Mutating a minibinder against a LAGLIDADG homing endonuclease domain

The site on this CS clade protein mixes greasy and aromatic side chains with lysines and an exposed stretch of loop backbone. A binder has to cover the nonpolar surface while accommodating the polar groups beside it.

Target sequence: MKNNNMQNKGMKIIDKDELIYLAGFIDGDGSLIAQMVRRHDYKFKYQIRCTVQITQLKKRRHFLEKIQESIGYGIIRDRGTVSDYVLVEPKCVYWLLKQLSPFLRLKKKQADLIIRIIEQLTSSKNSAVLFVQLCRLTDQVALLNDSKSRTITAEVVETTLRELGLI

Starting binder: SDEELQERILQLLDAGIIFLDNDEDKEALAEFKAYIEELIASGGDSADELAKIAQRFLNRLLFGDDDDDDEFDDFRRRFRRRQ

Predicted structure:
Amino acid sequence: MKNNNMQNKGMKIIDKDELIYLAGFIDGDGSLIAQMVRRHDYKFKYQIRCTVQITQLKKRRHFLEKIQESIGYGIIRDRGTVSDYVLVEPKCVYWLLKQLSPFLRLKKKQADLIIRIIEQLTSSKNSAVLFVQLCRLTDQVALLNDSKSRTITAEVVETTLRELGLI
Amino acid sequence: SDEELQERILQLLDAGIIFLDNDEDKEALAEFKAYIEELIASGGDSADELAKIAQRFLNRLLFGDDDDDDEFDDFRRRFRRRQ
Repeated sequence: MKNNNMQNKGMKIIDKDELIYLAGFIDGDGSLIAQMVRRHDYKFKYQIRCTVQITQLKKRRHFLEKIQESIGYGIIRDRGTVSDYVLVEPKCVYWLLKQLSPFLRLKKKQADLIIRIIEQLTSSKNSAVLFVQLCRLTDQVALLNDSKSRTITAEVVETTLRELGLI
Repeated sequence: SDEELQERILQLLDAGIIFLDNDEDKEALAEFKAYIEELIASGGDSADELAKIAQRFLNRLLFGDDDDDDEFDDFRRRFRRRQ
């Protein structure tokens, strides 16, 4: 069934005033994340995952619900005393970031890197060299976020692919 | 402004082809973009109306929603005949 939940309710072309508000909100309370996730069944053993996440206290969940409605896709998950709006589908993340990037200030570089990564994801499916290059872009996003807990880096991925004889 | 929204619509149409896997869908998107460009040039539709039309078309192509296959097919027939 095609609209069996909030998925694919329709990504929106968002009004400029709403884009400016969302950009400010994301600059303040959002995270633009690019990471590698282990996928043992994948040819390259890793999946690049790009995430737009916005966290609010659970009592302020209604702000996340308005954001979800304005974007047209994404989910809200409760996590202890907070709620998270989460968008991970590459097409949705790309759609949103292409509209937001001109209005982002603090996270514009992260957004532009993620846009570049997603533009090349399909091409990377059959190119280990390109896949590692995209992983290096995810390292740059993590550096811009001052991420200190990152364990799967492009170097880890490259080592795995060399051991498999894929590069 | 209407001009800014029109530009954003066209940018999203251009970006949409990144995710299409087959030549038929790429051709449909290119034909649809030309149609939107004609509507912009005519001045008969507001940018908000064009955004709604583009939003539906892009969601159909990018996410595979088939709720209204007849509407999509009707567009392709009409547009191809004009060209």

All structures and binding outcomes here come from computation, and none has been measured. Each step mutates the reference, the best design so far. Mutated positions always belong to the binder.

1. Q: F63 in helix 3 lies against target M11, K91 and C92, while loop residue D65 has no steady contact. What do F63L and D65I do together?

A: The modelled interaction gets much stronger, and this becomes the reference. L63 trades target M11 for Y73, and I65 reaches target K9 and Y73. Nonpolar cover around Y73 may explain the gain, though this step cannot divide the credit.

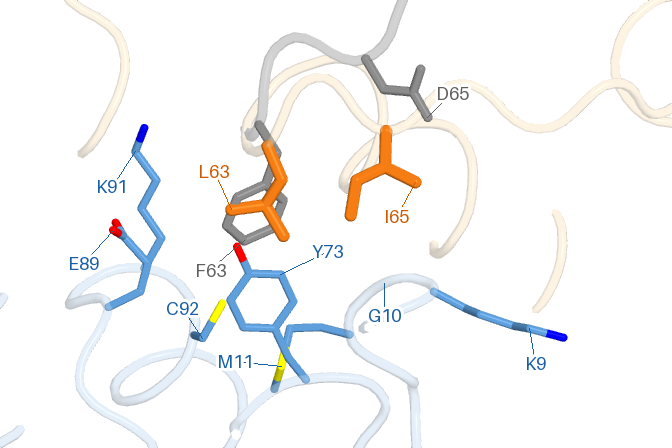
F63L and D65I near target K9, Y73 and K91, with old side chains gray, new ones orange and target residues blue. In every panel, a dashed line is a polar contact in that particular model; the discussion ignores those that don't recur across predictions.

2. Q: R8 in helix 1 touches target L19 and hydrogen-bonds to Q99 and the I14 backbone. I65 touches target K9 and Y73. How do R8F and I65T fare?

A: The pair is strongly disfavored by the calculation. F8 meets target I13, K98 and Q99 without hydrogen bonds, and T65 only grazes G10. Either mutation could be responsible.

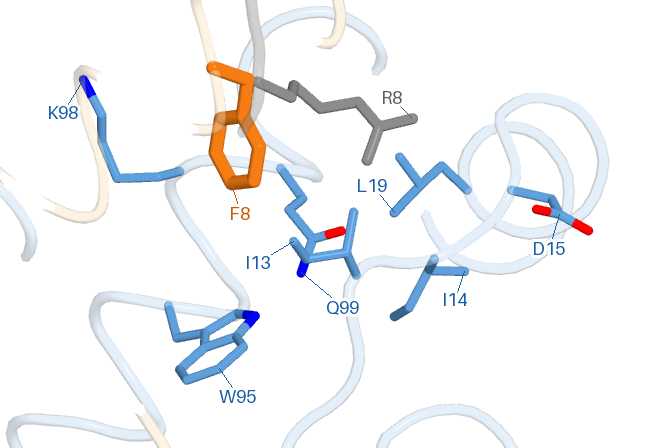
R8F near target I13, I14, K98 and Q99.

3. Q: L63 contacts target Y73, K91 and C92. What if L63F restores the ring?

A: It is expected to hurt. F63 gains target M11 and W95 but leaves Y73, and binder I65 loses target K9. Leucine seems to fit better, so it earns some credit for step 1.

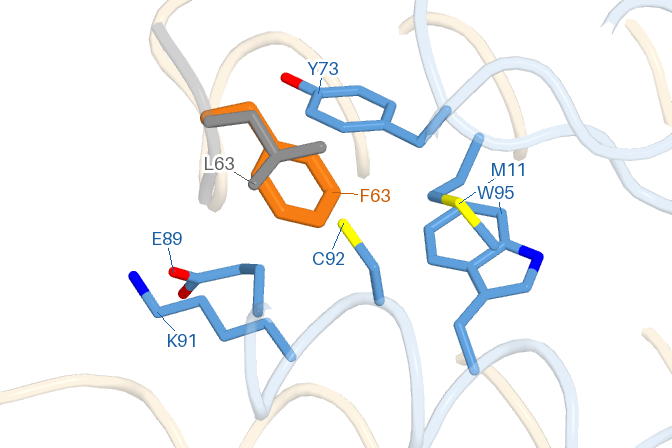
L63F among target M11, Y73, K91, C92 and W95.

4. Q: What does R8A do to the arginine that touches target I14, L19 and Q99?

A: It is computed to be unfavorable. A8 holds no steady contact, although binder E4 gains a salt bridge to target K16. Arginine's reach and hydrogen bonding probably both matter.

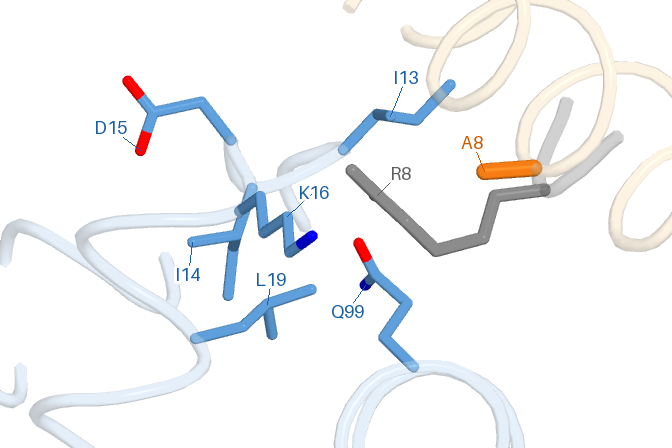
R8A near target I14, L19 and Q99.

5. Q: F19 in helix 1 sits against target P90, K91, Y94 and I118. What follows from F19K?

A: It is predicted to be very harmful, and no reliable binding arrangement emerges. A positive charge likely suits this largely nonpolar patch beside a lysine poorly.

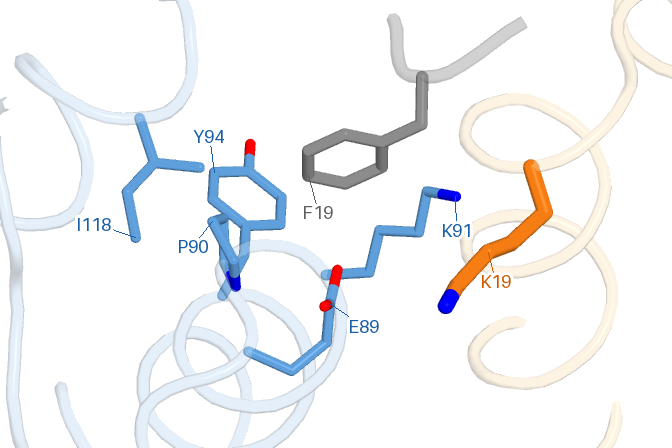
F19K laid onto the earlier design's pose, with target P90, K91, Y94 and I118.

6. Q: A51 in helix 3 rests on target I13. What is the effect of A51V?

A: The modelled interaction gets weaker. V51 still touches I13, so the contacts leave this unexplained. A branched side chain may crowd the spot or suit the helix less well.

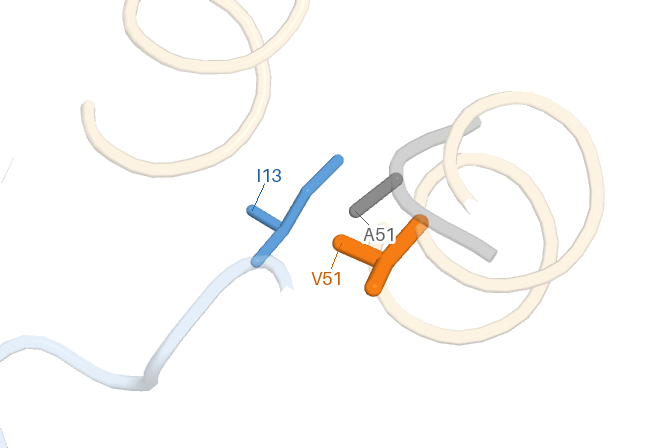
A51V beside target I13.

7. Q: L58 in helix 3 leans on target W95, and I65 on K9 and Y73. What about L58I with I65A?

A: Together they are expected to hurt badly. I58 keeps target W95, A65 has no steady partner, and the binder shifts, pulling its I18 off target Y94 and E119. Altered branching at 58 or lost bulk at 65 could be the cause.

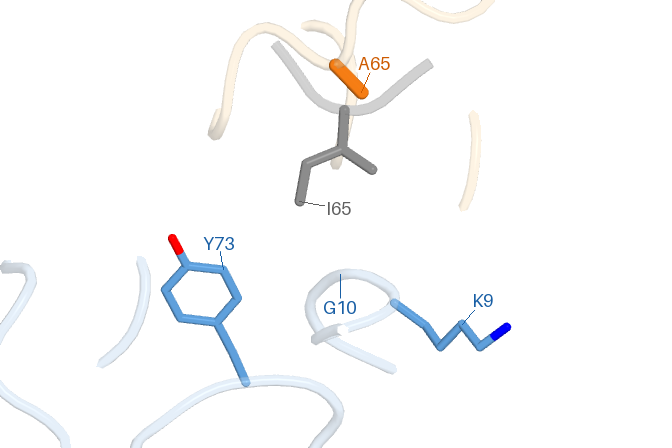
I65A near target K9, G10 and Y73.

8. Q: Q55 in helix 3 lines target M11, K12 and I13 and hydrogen-bonds to the I13 backbone. I65 covers target K9 and Y73. How are Q55E and I65Q received?

A: The calculation disfavors them heavily. E55 keeps the hydrogen bond but loses target M11, while Q65 exchanges its packing for a bond to the target K9 backbone. Polar contacts may not repay the lost packing, but neither mutation is isolated.

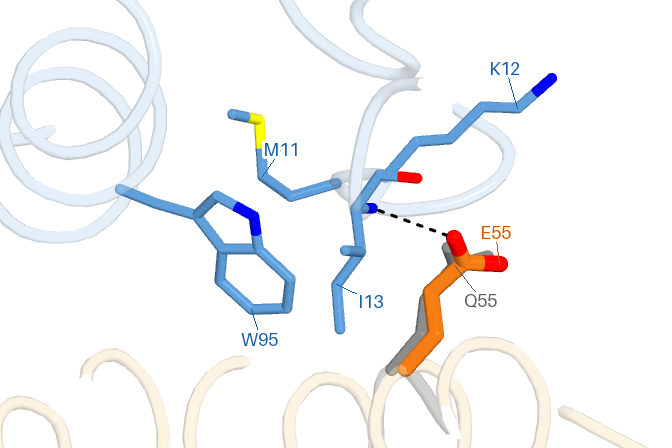
Q55E beside target M11, K12 and I13.

9. Q: Starting again from Q55 along target M11, K12 and I13, what does Q55I do?

A: It is computed to be highly unfavorable. I55 touches target M11, K12 and W95 but gives up I13 and its backbone bond. This position appears to need a polar tip that a hydrocarbon cannot supply.

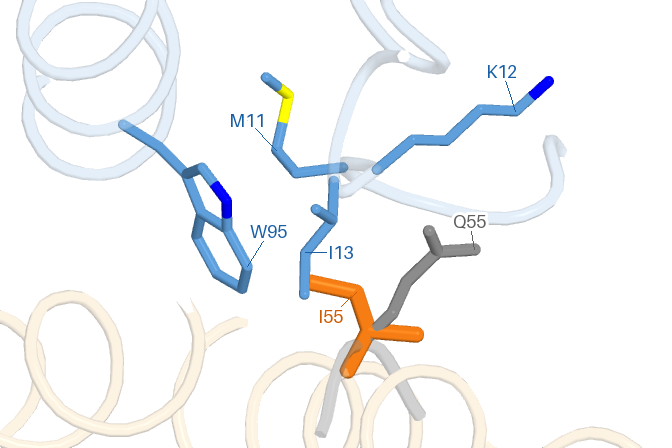
Q55I with target M11, K12, I13 and W95.

10. Q: F19 contacts target P90, K91, Y94 and I118. What happens when F19Y adds a hydroxyl?

A: This is predicted to be harmful. Y19 keeps all but target P90, while binder I18 loses target Y94 and binder R8 loses target Q99. The hydroxyl may nudge helix 1 out of place.

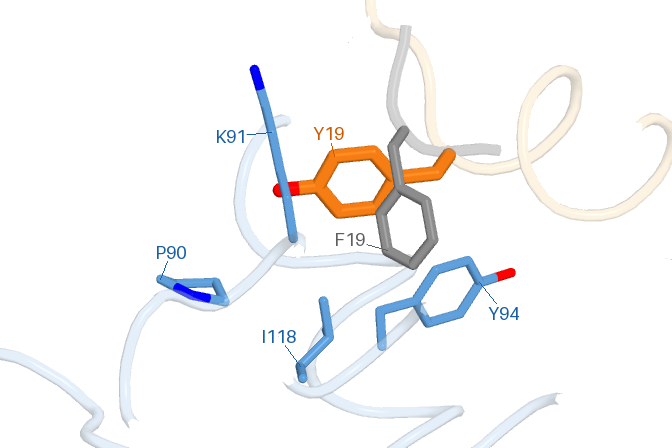
F19Y with target P90, K91, Y94 and I118, the old binder laid onto the new pose.

11. Q: E4 in helix 1 only brushes target K16 and F103, and F19 occupies the patch by target Y94. How does E4Q combined with F19Y compare?

A: The modelled interaction is again weaker than the reference's. Q4 grazes target K16, and Y19 retains P90 but loses Y94. Both tyrosine variants separate binder I18 from target Y94, which suggests a shared cause.

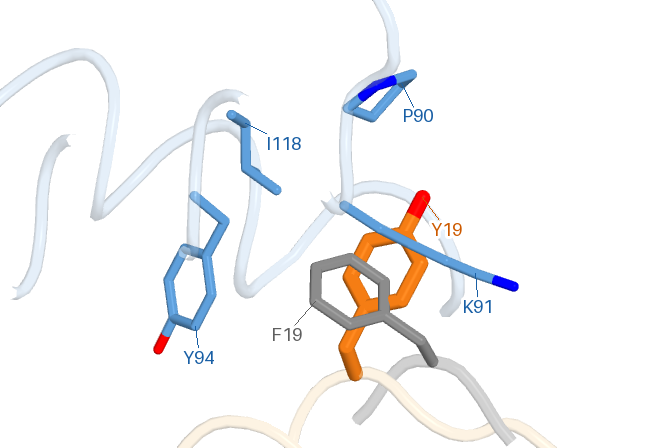
F19Y among target P90, K91, Y94 and I118.

12. Q: N59 in helix 3 touches target G10 and W95 and hydrogen-bonds to the M11 backbone. What comes of N59W?

A: It is strongly disfavored by the calculation, which cannot place the binder with confidence. The indole is probably too large to reproduce asparagine's close approach to the backbone.

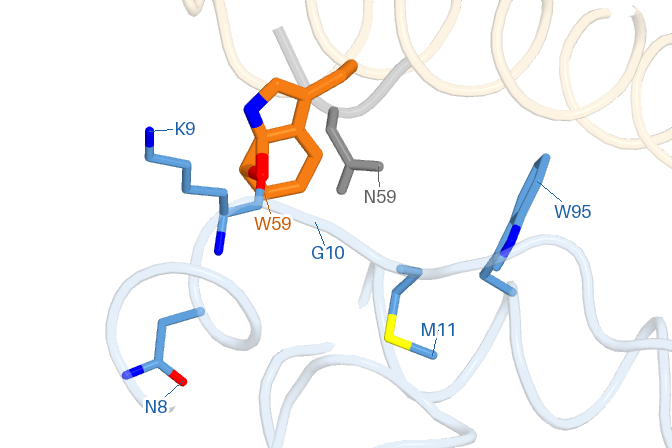
N59W near target G10, M11 and W95.

13. Q: L63 spans target Y73, K91 and C92. What does the shorter side chain of L63V do?

A: It is expected to hurt considerably. V63 keeps target Y73 and C92 but misses K91. With step 3, this suggests that valine is too short and phenylalanine too bulky.

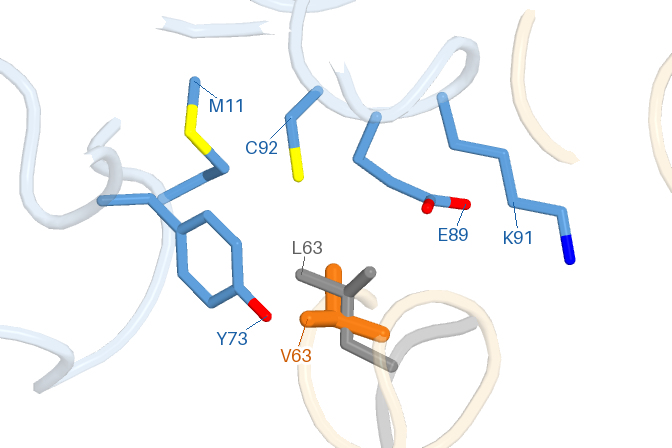
L63V with target Y73, K91 and C92.

14. Q: G16 in helix 1 has no steady target contact. What is the result of G16I?

A: It is computed to be favorable and becomes the reference. I16 only skims target Y94, but binder A15 gains a backbone hydrogen bond to that tyrosine and contact with target K98. Binder E4 pairs with target K16, while binder R8 leaves target L19 and Q99. Replacing flexible glycine may steady the helix, making the benefit mostly indirect.

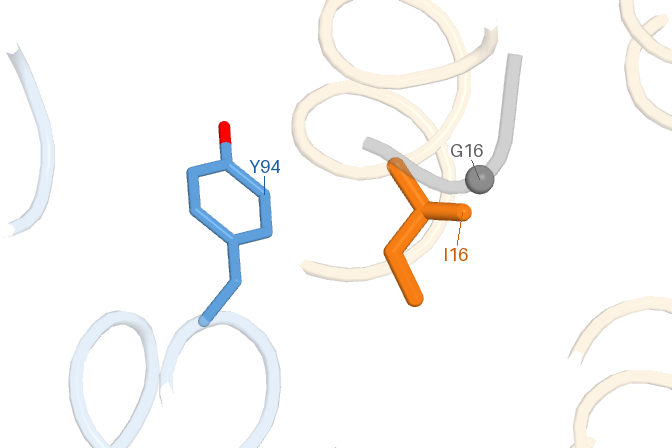
G16I beside target Y94.

15. Q: L5 in helix 1 grazes target I13. R8 now touches target K16 and bonds to the I14 backbone. What do L5P and R8I do?

A: They are predicted to be very harmful, leaving no trustworthy pose. Proline can disrupt a helix and isoleucine cannot make arginine's hydrogen bond, so either might be at fault.

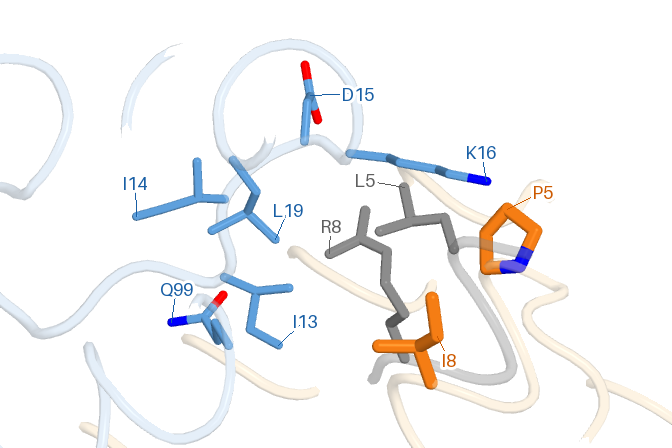
L5P and R8I near target I13, I14 and K16.

16. Q: Q55 contacts target M11, K12, I13 and W95, and L58 also touches W95. How do Q55K and L58Y fare?

A: The modelled interaction gets far weaker, with no dependable placement. Lysine may be repelled by target K12, or tyrosine may crowd W95. Their effects cannot be separated.

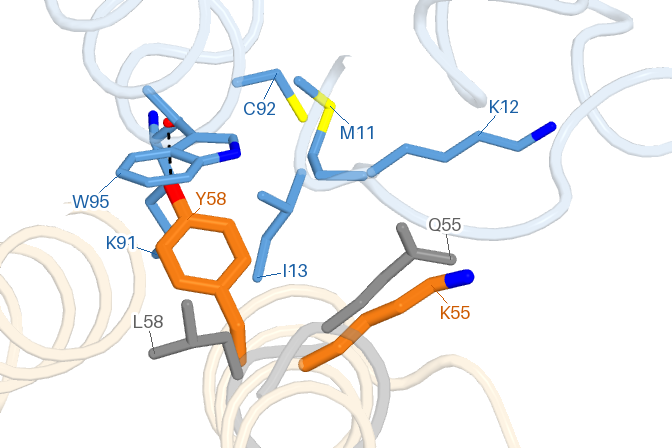
Q55K and L58Y near target K12, I13 and W95.

17. Q: N59 meets target G10, W95 and the M11 backbone. What does the similarly sized N59D do?

A: It is computed to be very unfavorable, and the pose becomes uncertain. Aspartate adds a charge and lacks the amide NH₂ that likely donates to the backbone. With step 12, this points to a need for both small size and a donor.

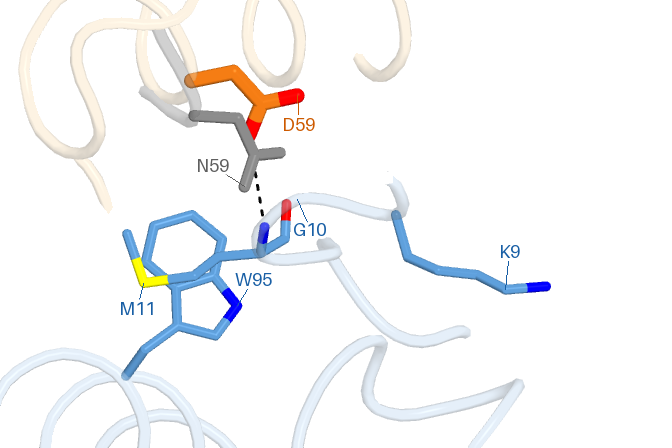
N59D near target G10, M11 and W95.

The best design comes from step 14 and carries G16I, F63L and D65I. Its interface is confidently modelled, and its predicted binding is much better than that of the starting binder.

Final binder: SDEELQERILQLLDAIIIFLDNDEDKEALAEFKAYIEELIASGGDSADELAKIAQRFLNRLLLGIDDDDDEFDDFRRRFRRRQ

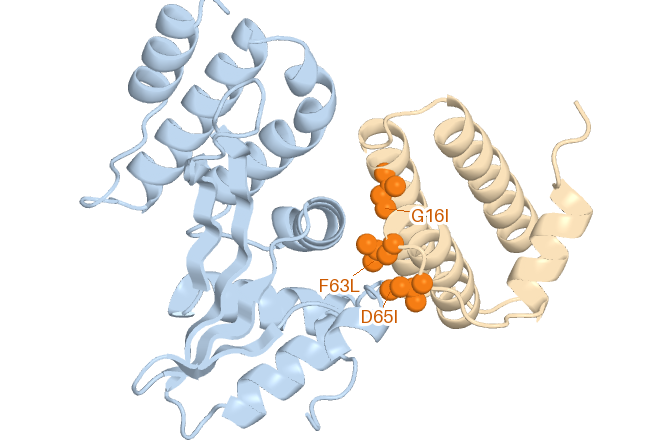
The final complex, with the target pale blue, the binder pale orange and side chains that differ from the start as orange spheres.

The predictions favor a binder that hydrogen-bonds to the target's loop backbone and fits its nonpolar surfaces closely. Binder R8, Q55 and N59 supply the bonds, to target I14, I13 and M11 respectively, so a long donor suits position 8 and neutral amides suit 55 and 59. Position 19 prefers phenylalanine against target K91, Y94 and I118, position 63 leucine against Y73, K91 and C92, and position 51 a small alanine against I13. Binder L12, L58 and L62 cover target W95, and isoleucine is preferred to glycine at binder position 16.

Isoleucine at 65 is worth keeping with less certainty, since it is never changed alone and has no steady contact in the final model. The calculations argue against a positive charge or hydroxyl at 19, valine at 51, valine or phenylalanine at 63, bulk or negative charge at 59, and removing the hydrogen-bonding groups at 8 and 55.